The target is an O-methyltransferase domain-containing protein from Gossypium.

Target sequence: MPAYHYKSLNPENAKRHDTAMTNLSKIIMKKILERYNGFQGVTTLVDVGGGYGVTLNMVISKYPSIKGINYELPHVVQQAPSFPDIEHVGGDMFSTVPKADTIMMKEVLHNWDDEHCLKLLKNCYEALEEKGKVIVISYMMIEEAEGSNAAKFIYQMDLYMATKFVAKQRTEKQFKSMAMDAGFSSFQLKCLVFNVVAVMELHK

Starting minibinder sequence: DIWETYREVIKEAKTMSKEGQKALIEFLLKTMEYYFKKYDDGEELSDEEIEILILMKLIVNRLIPIVDNQ

Computed backbone of the complex, before any changes:
Amino acid sequence: MPAYHYKSLNPENAKRHDTAMTNLSKIIMKKILERYNGFQGVTTLVDVGGGYGVTLNMVISKYPSIKGINYELPHVVQQAPSFPDIEHVGGDMFSTVPKADTIMMKEVLHNWDDEHCLKLLKNCYEALEEKGKVIVISYMMIEEAEGSNAAKFIYQMDLYMATKFVAKQRTEKQFKSMAMDAGFSSFQLKCLVFNVVAVMELHK
Amino acid sequence: DIWETYREVIKEAKTMSKEGQKALIEFLLKTMEYYFKKYDDGEELSDEEIEILILMKLIVNRLIPIVDNQ
Repeated sequence: MPAYHYKSLNPENAKRHDTAMTNLSKIIMKKILERYNGFQGVTTLVDVGGGYGVTLNMVISKYPSIKGINYELPHVVQQAPSFPDIEHVGGDMFSTVPKADTIMMKEVLHNWDDEHCLKLLKNCYEALEEKGKVIVISYMMIEEAEGSNAAKFIYQMDLYMATKFVAKQRTEKQFKSMAMDAGFSSFQLKCLVFNVVAVMELHK
Repeated sequence: DIWETYREVIKEAKTMSKEGQKALIEFLLKTMEYYFKKYDDGEELSDEEIEILILMKLIVNRLIPIVDNQ
């Protein structure tokens, strides 16, 4: 989403799109915060690819002792609203990630191929304090579909090629494999909301 | 399985004209707007309704670049 100009959307539909994405993001994050407690005890939290900082602000509203860093492209942070206890920092997540005890990313990895995801996760590994963690919030595909006759059929048809041009939907096994390749000592699926949004922890 | 539905809808949408794809995008956006209006008016959305809204988001966000690149 972040690289697209919406040529196909008139102004009315562009507004509908923006409103829908915002509302849905807030509903999903509210459910996550109800079921996931892994922000408890966090001191410094970096949100990689955090947009205008809305998600990070929701976390800090529930855990007000957290000091937040919203990490995004320079032109995005220039337009970001001011939030208490959030510093907006401009940079390139494929170059470096700011140091923190905890790093979060929501809806980031599915925009990137495996090579970019691995590079980002390695940068996060290097930026984390000892015994730090990364919290990944992403859409997750079920393993049963990959191992079923339906999954084999998809791979043998041009549908596999078509889905490969989509934002990359990944299974738990695929996320775990990337985490281990990046050097993390453990991977845990912590919860799944609305059957499709996974909260995962990668521990240094 | 929402991923099976997602794949089927995208496959079918790719066979549509550009005008048809735009109409589908508009339909989905208006449908999402309707549900969020109900939510803003104090109605609860079930977990199943939110799952469907996530499916609509995934479809819309996949179709927009397809239409824009034609």

All structures and binding outcomes here are computed predictions, and none has been measured.

## Design 1: D40K/R62T/P65V

In the starting binder, the first baseline, R62 on helix 3 rests against target V166, while D40 and P65 make no lasting contact. With D40K/R62T/P65V, the binder ends up binding better in the prediction.

T62 keeps the contact with target V166, V65 grazes target K164 and F165, and K40 stays off the interface. Elsewhere, binder R7 gains a hydrogen bond to target Q169, and binder M32 meets target M21. Removing a proline may steady helix 3, though no change is tested alone. All three carry forward into the baseline.

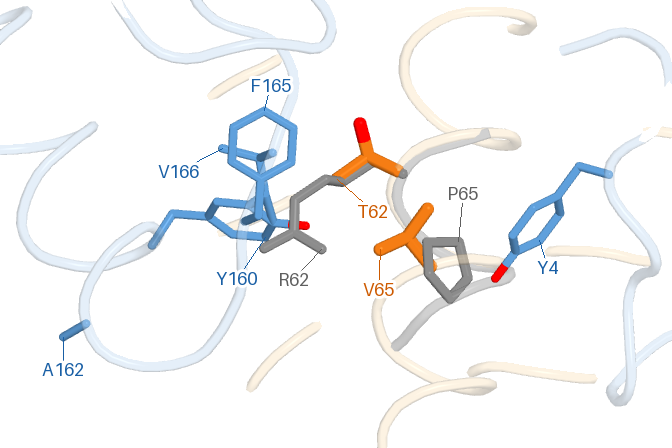
R62T and P65V near target F165 and V166, with old side chains in gray, new ones in orange and target residues in blue. In every panel, a dashed line is a polar contact in that particular model; some don't hold up in repeat predictions, and the text doesn't count them.

## Design 2: K22G/E26L

On binder helix 2, K22 brushes target S8 and E26 hydrogen-bonds to target N13. K22G/E26L appears to have no effect on predicted binding.

G22 has no stable contact, and L26 only skims target N13 and R16. Binder L29 loses target N13, while binder K30 no longer sits near the like-charged target R16. The lost contacts may be minor, or offset by reduced repulsion. The baseline stays.

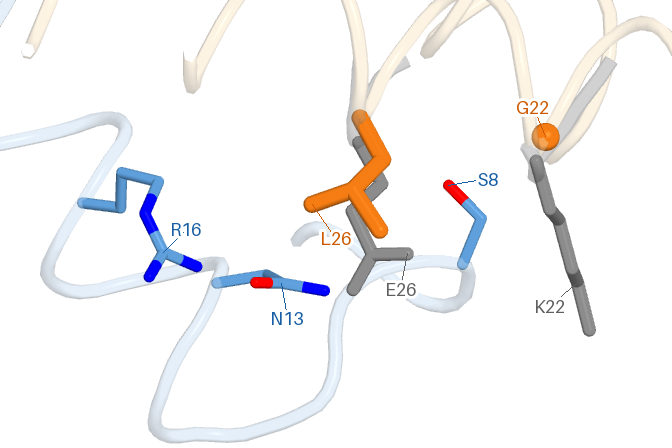
E26L and K22G with target S8, N13 and R16.

## Design 3: E51Y/K57R

On helix 3, E51 lightly touches target F194 and N195. K57 lies against target M21 and L24, forms a salt bridge with E107 and hydrogen-bonds to Y139. For mutant E51Y/K57R, predicted target binding is diminished.

Y51 packs against target N195 and V196. R57 keeps the lysine's partners and adds a hydrogen bond to target S25, but its positive charge comes close to target K106. That repulsion could outweigh the new contacts, although the two changes are not separated. Neither is kept.

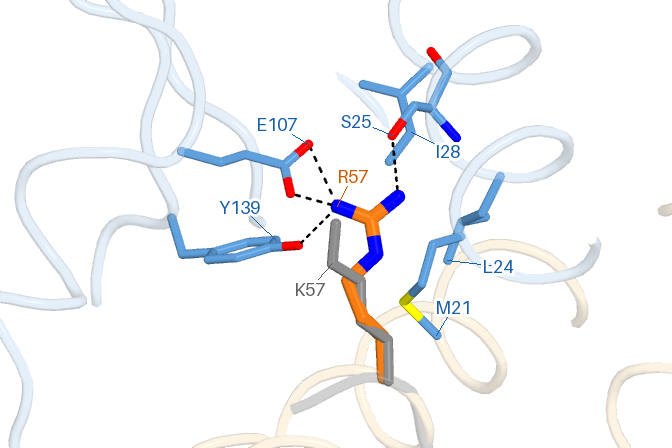
K57R, with the old binder laid onto the new pose, among target M21, L24, S25, E107 and Y139.

## Design 4: I64F/Q70F

I64 on helix 3 sits against target Y6 and L9, and the binder's last residue, Q70, has no steady partner. The I64F/Q70F variant's predicted affinity sinks below the baseline.

F64 retains both contacts and reaches target H17, while F70 meets target F165. These added contacts do not explain the decline. A rigid ring may fit less comfortably than isoleucine at 64, or the terminal phenylalanine may be responsible. Both changes are dropped.

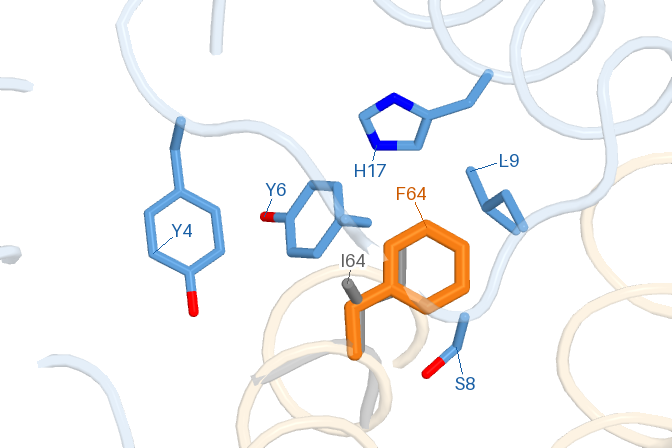
I64F beside target Y6, L9 and H17.

## Design 5: W3S/L53N/N61L

W3 on helix 1 nestles among target Y139, M140, M141 and Q169 and hydrogen-bonds to the M140 backbone. On helix 3, L53 leans on target L24, and N61 hydrogen-bonds to target H17. In the case of W3S/L53N/N61L, modelled binding suffers greatly.

S3 makes no lasting contact, N53 scarcely reaches target L24, and L61 trades its hydrogen bond for faint contact with target H17 and F165. Binder R7 also loses its bond to target Q169. Emptying the tryptophan's site is a plausible main cause, since serine cannot cover that surface, but the other two changes may share the blame. The baseline stands.

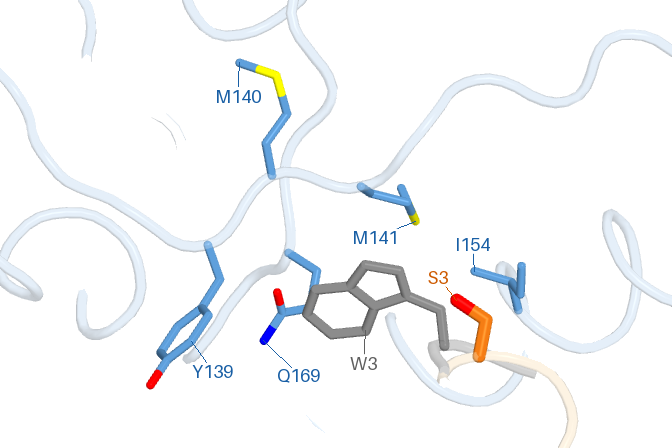
W3S with target Y139, M140, M141 and Q169.

## Design 6: K22Y/E51Y

Both binder residues make only glancing contacts, K22 with target S8 and E51 with target F194 and N195. As for K22Y/E51Y, the binder is predicted to end up binding about as well as before.

Y22 settles onto target S8 and Y51 onto target N195 and V196, and binder K14 gains a hydrogen bond to target Y160. The fuller packing seems to earn little, and neither change is kept. Tolerance of E51Y here points to K57R as the likelier problem in design 3.

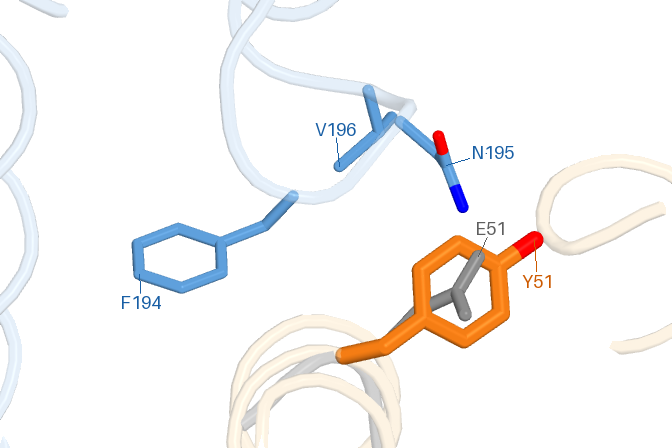
E51Y next to target F194, N195 and V196.

## Design 7: R7I/E33F/I66M

R7 on helix 1 lies against target F153 and hydrogen-bonds to Q169. E33 on helix 2 forms a salt bridge with target R16, and I66 on helix 3 contacts target Y160. R7I/E33F/I66M appears to impair predicted binding severely.

The binder cannot be placed reliably on the target, so its new contacts are unknown. Replacing two charged residues with hydrophobic ones removes polar interactions that may help orient the helices, but the loss cannot be assigned to any one change. All three are discarded.

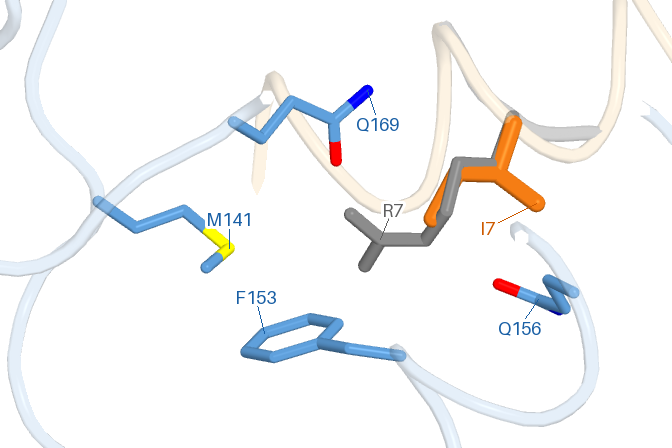
R7I, with the variant laid onto the earlier design's pose, near target F153 and Q169.

## Design 8: E26L/D68E

Binder E26 hydrogen-bonds to target N13. D68, at the end of helix 3, hydrogen-bonds to the backbone of target K7 and S8 and to the S8 side chain. In mutant E26L/D68E, computed target binding is preserved.

E68 keeps those bonds and also touches target Y6, suggesting that this loop accepts either length of acidic side chain. L26 again only grazes target N13 and R16, and binder I64 loses target L9. The baseline is unchanged.

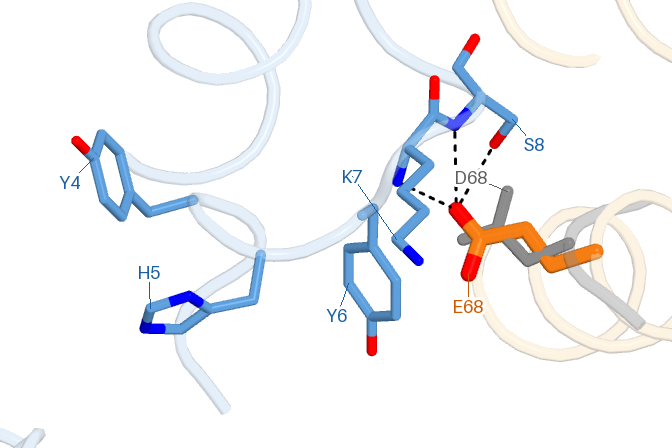
D68E beside target Y6, K7 and S8.

## Design 9: E51R/D68E

Binder E51 skims target F194 and N195, while D68 holds the target's K7 and S8 through hydrogen bonds. The E51R/D68E variant's predicted affinity stays about level with the baseline.

R51 rests on target F194, and E68 again reproduces the aspartate's bonds. Since reversing the charge at 51 has little apparent cost, that position seems permissive. Neither change carries forward.

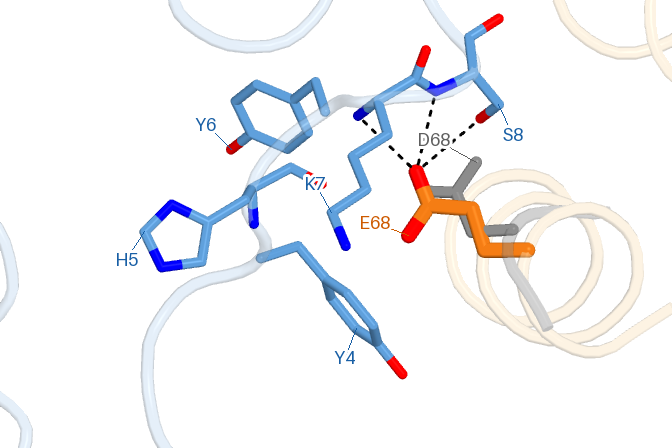
D68E with the target stretch from Y4 to S8.

## Design 10: I50V/L58F

On helix 3, I50 contacts target I27 and F194, and L58 contacts target Y139. On the matter of I50V/L58F, predicted binding improves.

The smaller V50 keeps both partners, while F58 holds target Y139 and extends to H110. Binder V65 packs more fully against target F165, though binder R7 loses its bond to target Q169 and binder I54 loses target F194. An aromatic ring beside two target rings is a reasonable source of the gain, but V50 may contribute. Both changes enter the baseline.

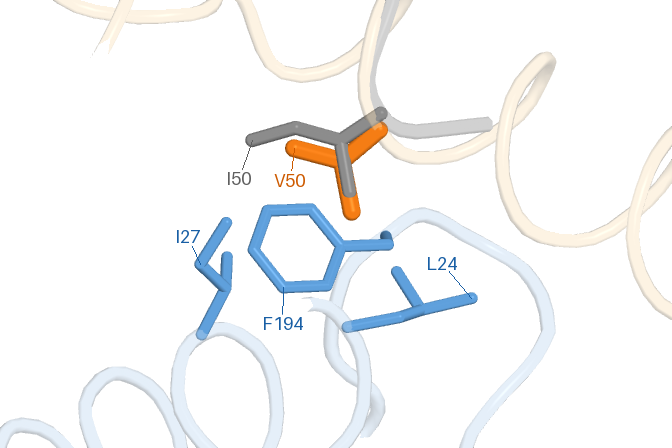
I50V among target L24, I27 and F194.

## Design 11: R7W/K57Y

Binder R7 now lies against target F153 and M157. Binder K57 contacts target M21 and L24, with its salt bridge to E107 and hydrogen bond to Y139. As for R7W/K57Y, the modelled binder ends up binding about as well as before.

W7 meets target F153 and I154. Y57 keeps the nonpolar contacts but gives up both polar ones, and binder W3 loses part of its hold, including the bond to target M140. Meanwhile, binder E51 and I54 gain target F194, and binder F58 gains target F165. New packing may balance the losses, so the salt bridge does not look indispensable. The baseline remains.

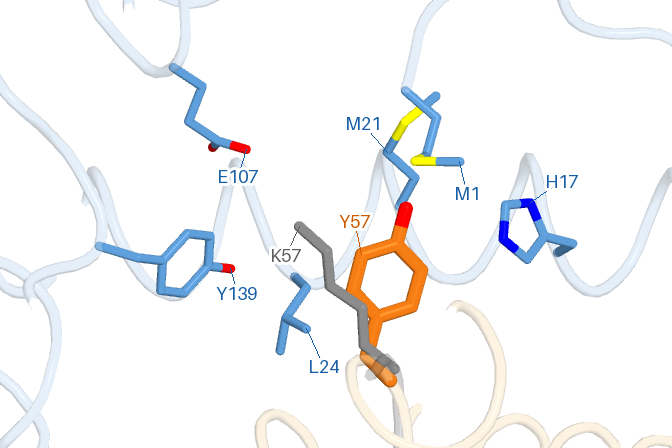
K57Y with target M21, L24, E107 and Y139.

## Design 12: K14L/K22L

K14 on helix 1 just reaches target D158, and K22 on helix 2 rests on target S8. K14L/K22L appears to improve predicted binding to the target.

L14 packs against target M157 and M161, while L22 stays on target S8. Along helix 1, the binder's own Y6 gains contact with target Q169 and a hydrogen bond to the A167 backbone, and binder R7 meets target A150. Some contacts lapse, including binder K57's bond to target Y139. Leucine probably suits the two methionines better than a charged lysine does, although K14L is not tested alone. Both changes join the baseline.

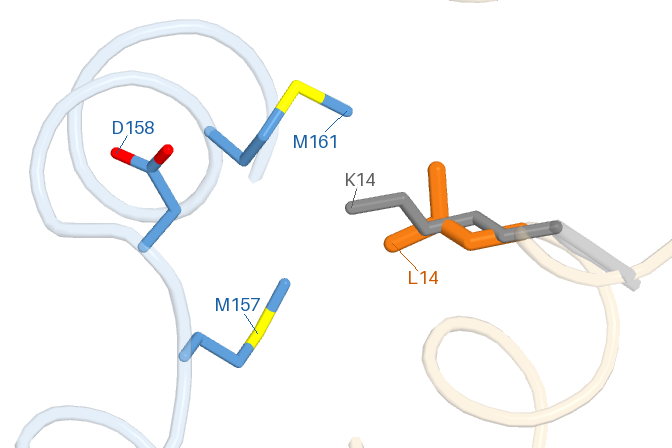
K14L beside target M157, D158 and M161.

## Design 13: W3F/F58M

Binder W3 contacts target Y139, M141, Q169 and V196 and hydrogen-bonds to the M140 backbone. Binder F58 touches target H110, Y139 and A167. For mutant W3F/F58M, target binding is expected to be preserved.

F3 occupies the same site without the hydrogen bond, which suggests that the ring's packing matters more. M58 keeps only target Y139, while binder K57 regains its bond to that residue, perhaps in compensation. A ring at 58 therefore seems optional in this setting. The baseline stays.

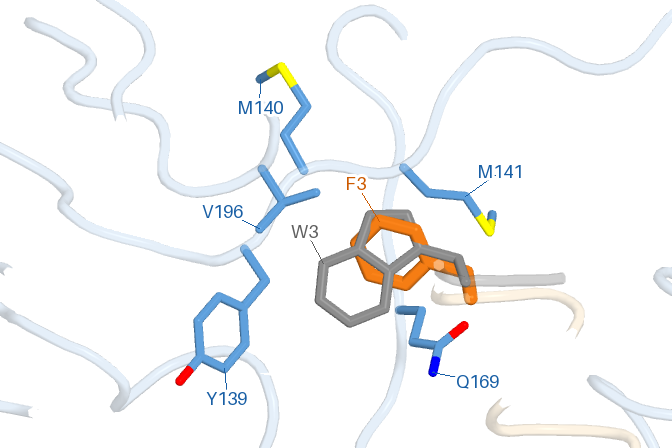
W3F among target Y139, M140, M141, Q169 and V196.

## Design 14: I10T/L22F

I10 on helix 1 brushes target V166, and L22 on helix 2 sits on target S8. The I10T/L22F variant's computed affinity stays roughly level with the baseline.

T10 remains marginal, and F22 switches to target Y6. Binder I25 and D68 also pick up target Y6, but binder I25 and I64 lose target L9, and binder K18 loses its bond to target S8. This looks like an even exchange along the target loop, and neither change is retained.

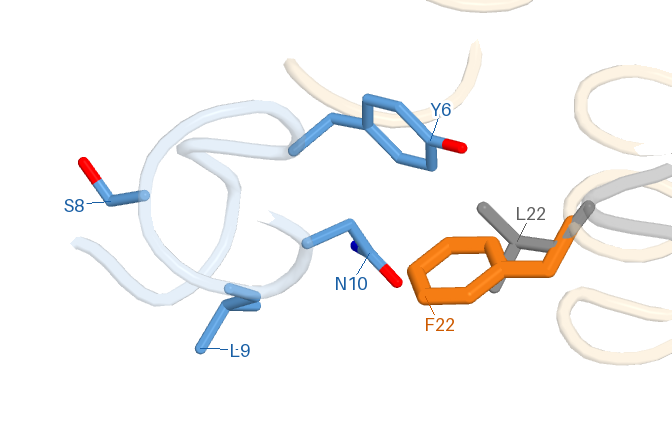
L22F near target Y6, S8 and L9.

## Design 15: W3F/E26D

Binder W3 fills its site around target Y139 and M141, bonded to the M140 backbone, and binder E26 touches and hydrogen-bonds to target N13. With W3F/E26D, predicted binding is essentially unaffected.

F3 again keeps most of the packing, while the shorter D26 loses target N13. Binder E4 and Y6 give up contacts, but binder D47 gains a salt bridge to target K31 and binder K57 a bond to target Y139. These shifts may cancel, and the N13 bond once more looks expendable. The changes are not kept.

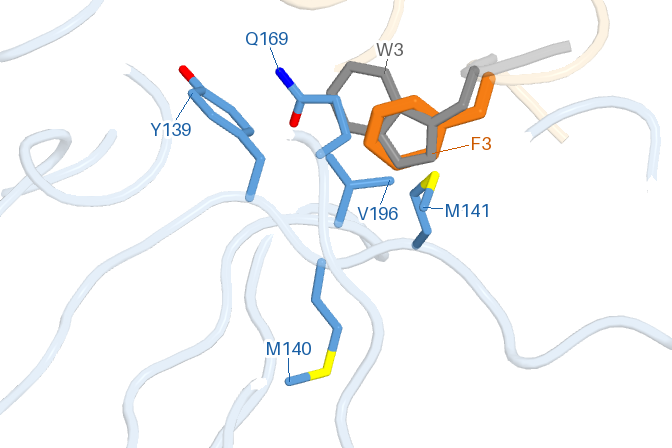
W3F with target M140, M141, Q169 and V196.

## The resulting binder

The best overall is design 12, which carries K14L/K22L/D40K/I50V/L58F/R62T/P65V and is predicted, with a confidently modelled interface, to bind far better than the start.

Final sequence: DIWETYREVIKEALTMSKEGQLALIEFLLKTMEYYFKKYKDGEELSDEEVEILILMKFIVNTLIVIVDNQ

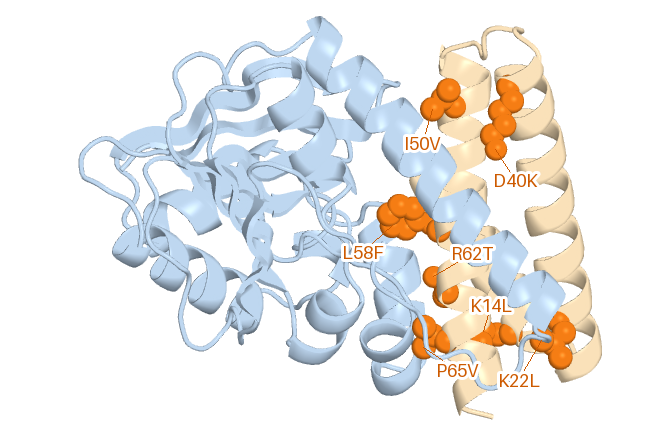
The whole final complex, with the target in pale blue, the binder in pale orange and side chains that differ from the start as orange spheres.

## What the target wants

The predictions favor broad hydrophobic packing from all three binder helices. Helix 1 does best with an aromatic residue at 3, either W or F, near target M140 and M141, and with leucine at 14 against target M157 and M161. Binder F36, V50, L53 and I54 cover the target helix around L24 and I27, though 36 and 54 are never varied. Position 58 suits a sizeable nonpolar side chain, F or M, against target Y139, and T62 and V65 sit well beside target F165.

Among polar contacts, the favored designs keep an acid at binder 68 for target K7 and S8, E33 opposite target R16, and N61 at target H17. Binder 7 accepts R or W against target F153, and 57 accepts K or Y against target M21 and L24, at least when W and Y come together. Binder positions 22, 26 and 51 tolerate varied chemistry.

The predictions argue most strongly against combinations that shrink the anchor at 3 while disturbing 53 and 61, or that strip the charges from both 7 and 33. They also disfavor arginine at 57, near target K106, and phenylalanines at 64 and 70 together. Each warning rests on changes made in groups, so it is less certain for any single residue.